Antibody Fv variants against a gene transfer agent family protein

The target is a gene transfer agent family protein from Alphaproteobacteria.

Target sequence: MLLGDIIAHLDDEAVAAEALVQLDDLVLLGRVRDASSQAGVAPGAFAARAVRLFSDGAADEDWITMLGIMGQSAEPGLACLRRMVEFALRPPERSQTCEHGH

Starting Fv, numbered sequentially along each chain: VH: QITLKESGPTLVKPTQTLTLTCTFSGFSLNTIRTRDSWIRQPPGKALEWLALIKYGDYTVNNPSLKSRLTVTKDTSKNQVVLTMTNMDPVDTATYYCARRYRGGALGYWGQGTLVTVSS VL: DIQMTQSPSSLSTSVGDRVTITCRASQGILNDLAWYQQKPGKAPKLLIYEASRLRSGVASRFSGSGSGTDFTFTISSLQPEDVATYFCQQGLSYPYTFGQGTKLEIK

Predicted complex (target, then binder):
Amino acid sequence: MLLGDIIAHLDDEAVAAEALVQLDDLVLLGRVRDASSQAGVAPGAFAARAVRLFSDGAADEDWITMLGIMGQSAEPGLACLRRMVEFALRPPERSQTCEHGH
Amino acid sequence: QITLKESGPTLVKPTQTLTLTCTFSGFSLNTIRTRDSWIRQPPGKALEWLALIKYGDYTVNNPSLKSRLTVTKDTSKNQVVLTMTNMDPVDTATYYCARRYRGGALGYWGQGTLVTVSS
Amino acid sequence: DIQMTQSPSSLSTSVGDRVTITCRASQGILNDLAWYQQKPGKAPKLLIYEASRLRSGVASRFSGSGSGTDFTFTISSLQPEDVATYFCQQGLSYPYTFGQGTKLEIK
Repeated sequence: MLLGDIIAHLDDEAVAAEALVQLDDLVLLGRVRDASSQAGVAPGAFAARAVRLFSDGAADEDWITMLGIMGQSAEPGLACLRRMVEFALRPPERSQTCEHGH
Repeated sequence: QITLKESGPTLVKPTQTLTLTCTFSGFSLNTIRTRDSWIRQPPGKALEWLALIKYGDYTVNNPSLKSRLTVTKDTSKNQVVLTMTNMDPVDTATYYCARRYRGGALGYWGQGTLVTVSS
Repeated sequence: DIQMTQSPSSLSTSVGDRVTITCRASQGILNDLAWYQQKPGKAPKLLIYEASRLRSGVASRFSGSGSGTDFTFTISSLQPEDVATYFCQQGLSYPYTFGQGTKLEIK
């Protein structure tokens, strides 16, 4: 399964919602539910958005890291989703360091 | 330069099937970020999103029209094709193809083609 | 489906005036909101994406703000070439949905 196929599959709210449950990670699911509730969106929409944000904003090193995670995982799609969602849950870093820090 | 152009019939009779082709110039259709949409606008009315096609030929249709719509692509020709069955006069609209920019925003639009559905 | 409600539906004002158009989503859409300009007989043109980000090549008098459900589009100083219809669009959830449009005219 290619990373592009995983992204195209998971940037769908219903698919992402099912995949969040399949992760079987109650701590992560709780964090997603909290964040999505605060934002007024469903957890699946939050997760699908996280996938889209990775696709839009990932640097070359993020892509390489993701490919490495996929190569070491028995469930590459779920491993990718976990990492993308975890990145979306991080507090905004000091974004003023860079709008230009790329 | 990225350009999109819709082509197909401008007059269709009720019950007929509409086939529209969107031809892209300036880049490949088969990138991970690719999302290509069909949108229509009845004269004087709001835009209505119809469907899109993604990398790996994954598609999403507007549920209100789901059974009538088929979207395919031919990456060798840089084309995306919309098929819409059982046309009715209420489907008279300008039809656009558009490519995603960032998020769900549609950054690249064709000029549109008016399709009139009339006896 | 997420409904997008724009206000006002039409607006007539003078060159140099500040223009404000609002858009409300029926449920949260984070910042996945776009603003388009459409002139008669032309395709929509993307001006603003992700609620507040100005597309490259778009004049700096255009701006957007908001997140969640309430969004604002602003033209800081109206120019004659800004006569058009303006639409918001949510891109968070399928189906993508558009506001009904705001027709902007000059007095």

All structures and binding effects described here are predicted by computation, and none has been measured.

Step 1. Heavy T31S, in CDR-H1, gives a better predicted binder than the starting Fv and becomes the parent. Neither threonine nor serine keeps a steady contact with the target, so any effect of removing the methyl group is probably indirect. Elsewhere, heavy K54 gains a hydrogen bond to the backbone of target D11, and heavy R100 gains a salt bridge to its side chain. Light E50 no longer lies near the like charge of target D56, although heavy G103 loses its backbone hydrogen bond to that residue.

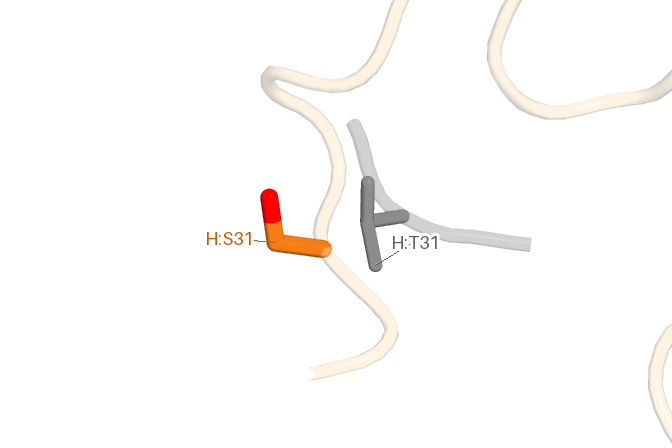
Heavy T31S, with no target residue near enough to draw; close-ups show the old side chain in gray, the new one in orange and any target residues in blue. Each close-up shows one of several predicted models, with close polar atoms joined by dashes; the discussion ignores those that don't recur across predictions.

Step 2. Light L92H, in CDR-L3, is computed to be highly unfavorable. In the parent, the leucine rests against target V41 and R49 while its backbone hydrogen-bonds to target R52. The histidine variant cannot be placed reliably on the target, so its contacts are unknown. A polar ring may be a poor match for a valine and the aliphatic stem of an arginine. Leucine stays.

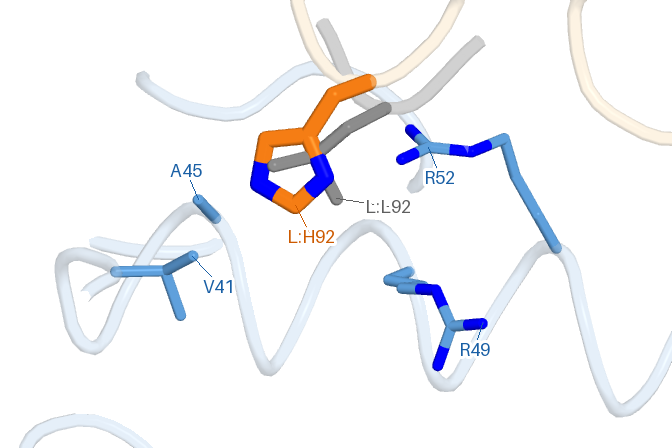
Light L92H with target V41, A45, R49 and R52.

Step 3. With heavy G103E, in CDR-H3, predicted binding is much weaker. The glycine only grazes target D56, whereas the glutamate forms salt bridges with target R49 and R52, packs against R52 and L53, and makes a backbone hydrogen bond to D56. However, it also brings a negative charge close to that aspartate, and both bonds to target D11 gained in step 1 disappear. Repulsion and the cost of fitting a side chain here plausibly outweigh the new salt bridges. The parent keeps glycine.

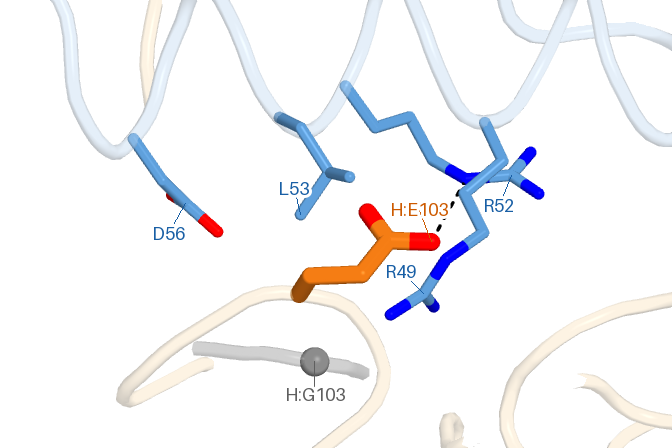
Heavy G103E with target R49, R52, L53 and D56.

Step 4. Light L92I underperforms the parent in silico by a wide margin and is dropped. Isoleucine still lies against target R49, but lacks both the packing on target V41 and the backbone hydrogen bond to target R52. Added packing between heavy K54 and target D11 does not make up the difference. Since the two side chains are isomers, and histidine also fares badly, the position seems to depend on the shape of leucine and not on hydrophobicity alone.

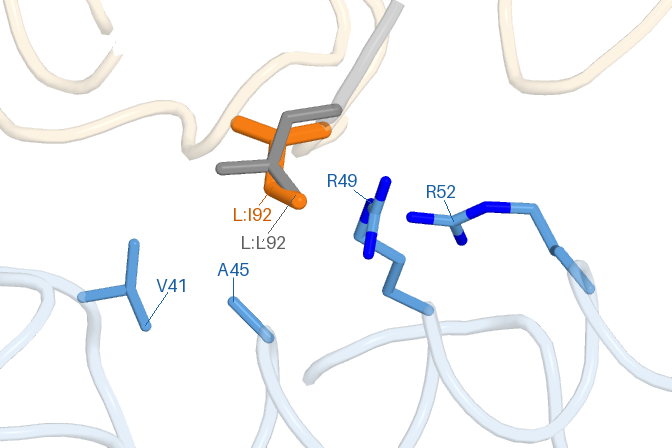
Light L92I with target V41, A45, R49 and R52.

Step 5. Light G28V, in CDR-L1, is expected to reduce affinity sharply. The glycine skims target A39, G40 and V41, and valine packs against the last two. Across the interface, however, the contact changes of step 1 are reversed: two bonds to target D11 go, and light E50 again sits near target D56. A branched side chain may alter the loop or shift the whole Fv where glycine allows a close approach. The replacement is not kept.

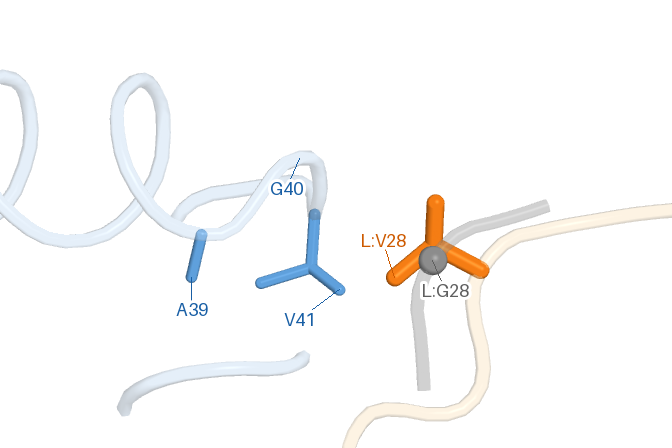
Light G28V with target A39, G40 and V41.

Step 6. Heavy R35Q, in CDR-H1, outperforms the parent in silico and is carried forward. The arginine's salt bridge with D11, in a target loop, becomes a hydrogen bond from glutamine, and heavy R100 also gives up its salt bridge to that aspartate. These losses do not by themselves explain an improvement. One possibility is that, with heavy K54 already paired to target D11, a smaller neutral donor relieves a crowd of positive charges.

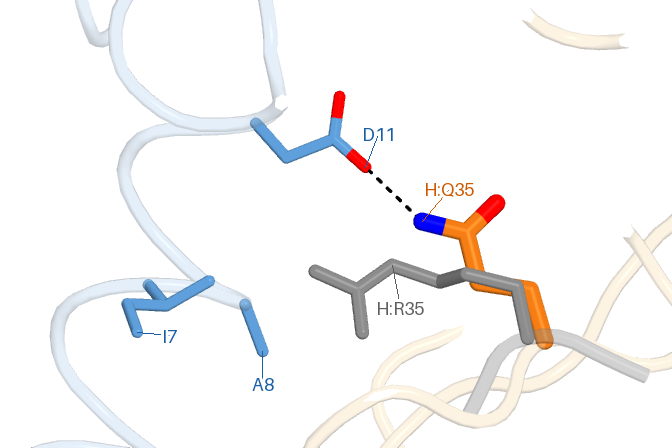
Heavy R35Q with target I7, A8 and D11.

Step 7. Heavy T59K, in CDR-H2, leaves predicted binding about the same. Neither residue has a lasting contact with the target, which probably explains why the added charge matters so little. Light L92 picks up packing on target A45, while light Y94 loses its packing on target D11. The parent retains threonine.

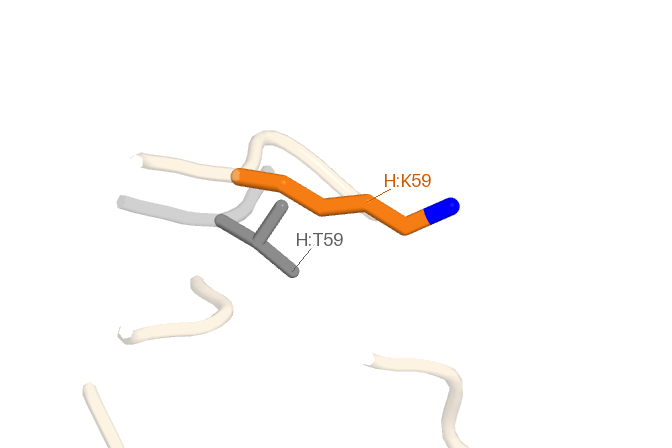
Heavy T59K, with no target residue near enough to draw.

Step 8. Heavy Y55M, in CDR-H2, makes a far poorer predicted binder. The tyrosine covers G4 and D5 on a target helix. Methionine reaches only G4, and heavy I32 loses its own contact with that target residue. A glycine leaves a flat patch of helix backbone exposed, which likely suits a broad ring better than a flexible chain. Tyrosine stays.

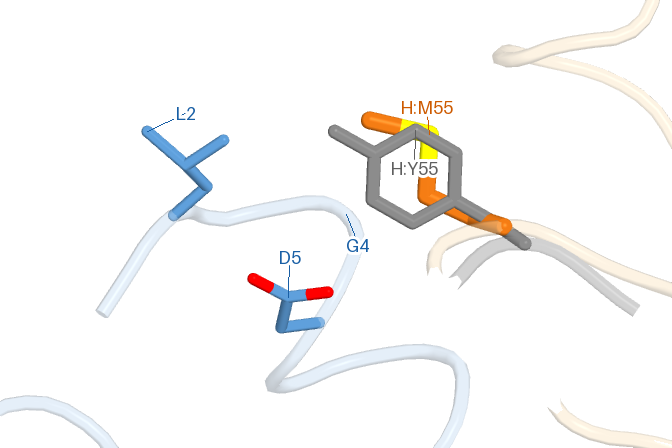
Heavy Y55M with target L2, G4 and D5.

Step 9. For light S93Y, in CDR-L3, predicted binding is much weaker. The serine hydrogen-bonds to target E13, and tyrosine trades this bond for packing against target E13 and A45. Neighboring light Y94 also stops packing on target D11. The large ring apparently cannot put its hydroxyl where serine does, and it may disturb the loop. The parent is unchanged.

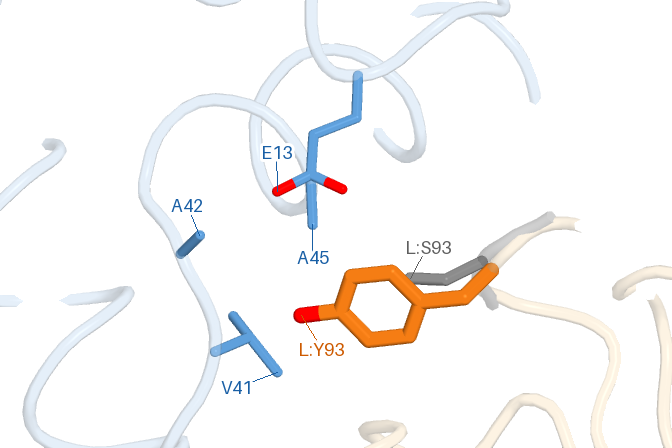
Light S93Y with target E13, V41, A42 and A45.

Step 10. Light L30F, in CDR-L1, is expected to enhance affinity. The leucine sits against target A39, V41 and R49. Phenylalanine keeps all of these partners and also reaches target F46, with no contact changes elsewhere. The larger ring seems to fill this mostly nonpolar site more completely, and the variant becomes the parent.

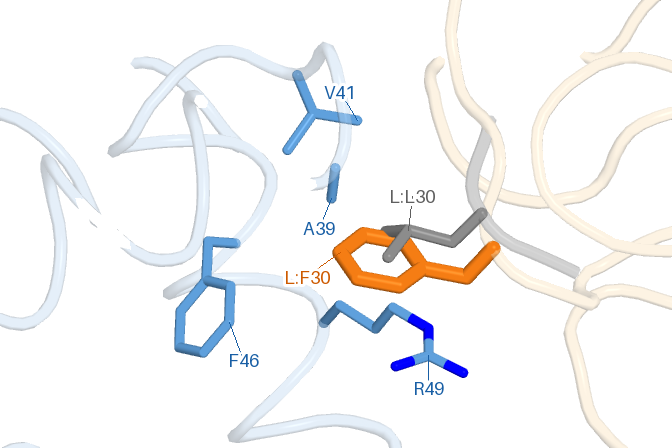
Light L30F with target A39, V41, F46 and R49.

Step 11. Light D32T, in CDR-L1, is computed to be strongly unfavorable and is discarded. The aspartate both packs against target R49 and forms a salt bridge with it, while neutral threonine hardly reaches it. Among other shifts, heavy K54 loses its hydrogen bond to the backbone of target D11, and heavy R102 its packing on target D56. The missing charge pair is the likeliest cause of the drop.

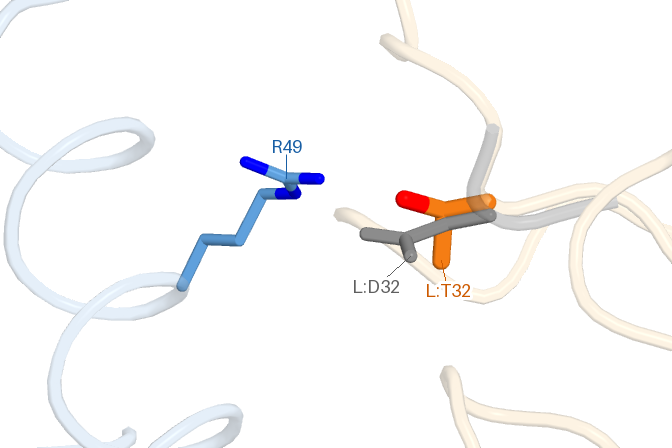
Light D32T with target R49.

Step 12. Heavy Y55F performs on a par with the parent in silico. Phenylalanine preserves the packing on target G4 and D5 and adds a contact with target L2. Taken with the methionine of step 8, this suggests that the aromatic ring matters and the hydroxyl is dispensable. With no clear gain, the parent keeps tyrosine.

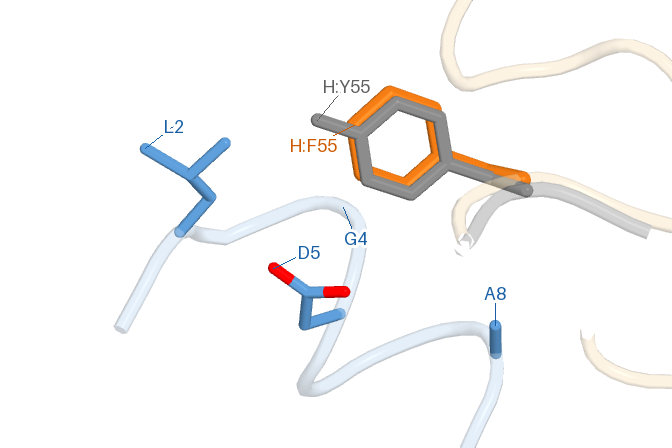
Heavy Y55F with target L2, G4, D5 and A8.

Step 13. Heavy Y58R, in CDR-H2, is computed to be roughly neutral. Like tyrosine, arginine lies along target A8 and H9, and it adds a hydrogen bond to the histidine. Meanwhile heavy R33 loses its hydrogen bond to the backbone of target S55, so gain and loss may cancel. The replacement is not carried forward.

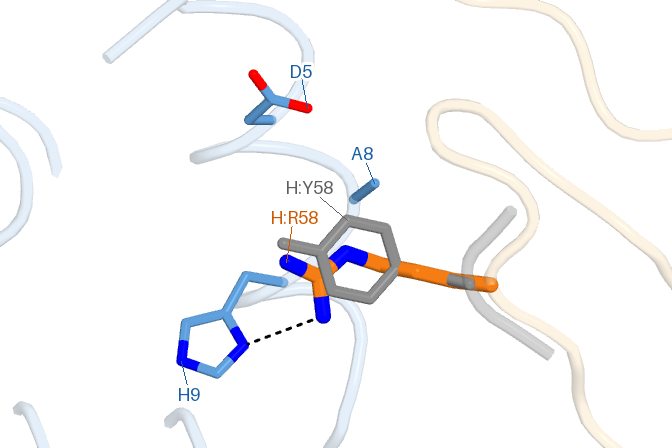
Heavy Y58R with target D5, A8 and H9.

Step 14. With light R53S, in CDR-L2, predicted binding is essentially unchanged. Neither side chain engages the target steadily and no other contact changes, as expected for a position outside the working interface. Arginine remains in the parent.

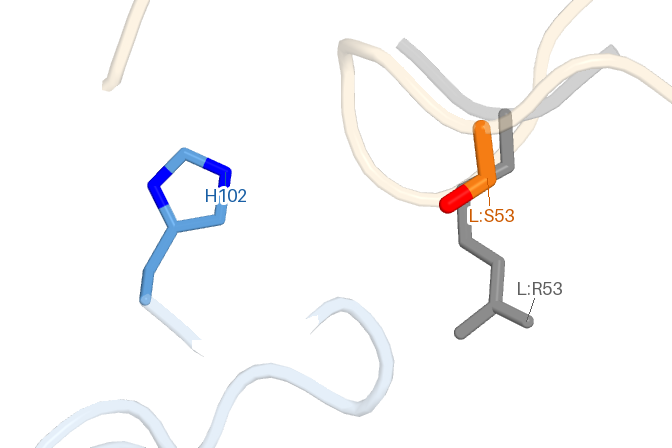
Light R53S with target H102.

Step 15. Heavy R100E, in CDR-H3, yields a poorer predicted binder. The arginine forms a salt bridge with target D56 despite lying near the like charge of target R52, whereas glutamate holds on to neither. Target R52 gains bonds to light D32 and G91, but hydrogen bonds from heavy Q35 to target D11 and from heavy R102 to the backbone of target D56 are lost. Pairing with the aspartate appears to be worth more than relieving the repulsion, and arginine stays.

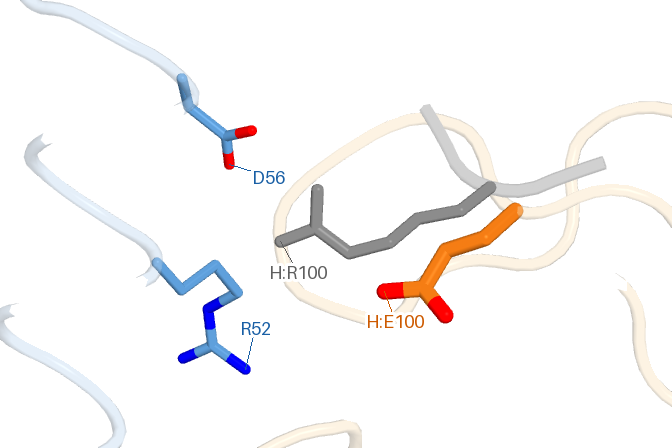
Heavy R100E with target R52 and D56.

The best design of the series is the parent from step 10, which carries heavy T31S, heavy R35Q and light L30F. It is a far better predicted binder than the starting Fv, and its interface is modelled with confidence.

Final Fv: VH: QITLKESGPTLVKPTQTLTLTCTFSGFSLNSIRTQDSWIRQPPGKALEWLALIKYGDYTVNNPSLKSRLTVTKDTSKNQVVLTMTNMDPVDTATYYCARRYRGGALGYWGQGTLVTVSS VL: DIQMTQSPSSLSTSVGDRVTITCRASQGIFNDLAWYQQKPGKAPKLLIYEASRLRSGVASRFSGSGSGTDFTFTISSLQPEDVATYFCQQGLSYPYTFGQGTKLEIK

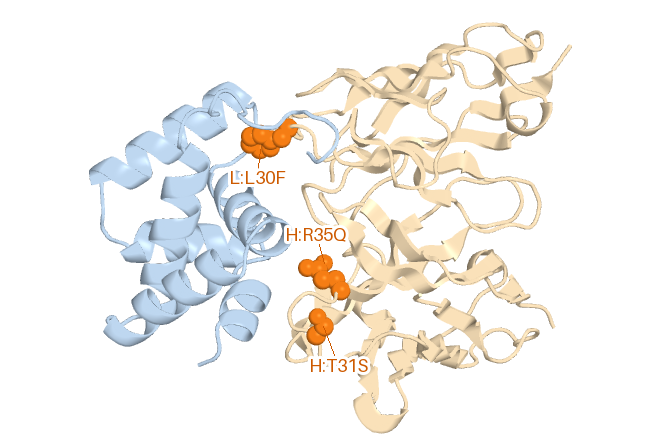
The whole final complex, with the target in pale blue, the Fv in pale orange and the side chains that differ from the start as orange spheres.

On the light chain, the predictions favor well-fitted hydrophobic side chains and an acid around target V41, F46 and R49. That means phenylalanine at light 30, leucine at light 92 and aspartate at light 32, with light N31 adding a hydrogen bond to target R49. They also favor keeping light G28 and S93 small, although the serine's bond to target E13 is not seen in the final model.

On the heavy chain, the predictions favor an aromatic ring at heavy 55 over target G4 and D5, alongside heavy I32 against target G4 and W63. Heavy 58 accepts either tyrosine or arginine along target A8 and H9. Target D11 is best served by the charge of heavy K54 together with neutral glutamine at heavy 35, and target D56 by arginine at heavy 100, supported by heavy R102 and the backbone of heavy G103. Serine is preferred to threonine at heavy 31 without any steady contact to explain it.

The predictions disfavor bulk in place of the glycines at light 28 and heavy 103, a different shape at light 92, loss of the ring at heavy 55, and removal of the charges paired with target R49 and D56. New local contacts are not enough when they come at the expense of the rest of the interface.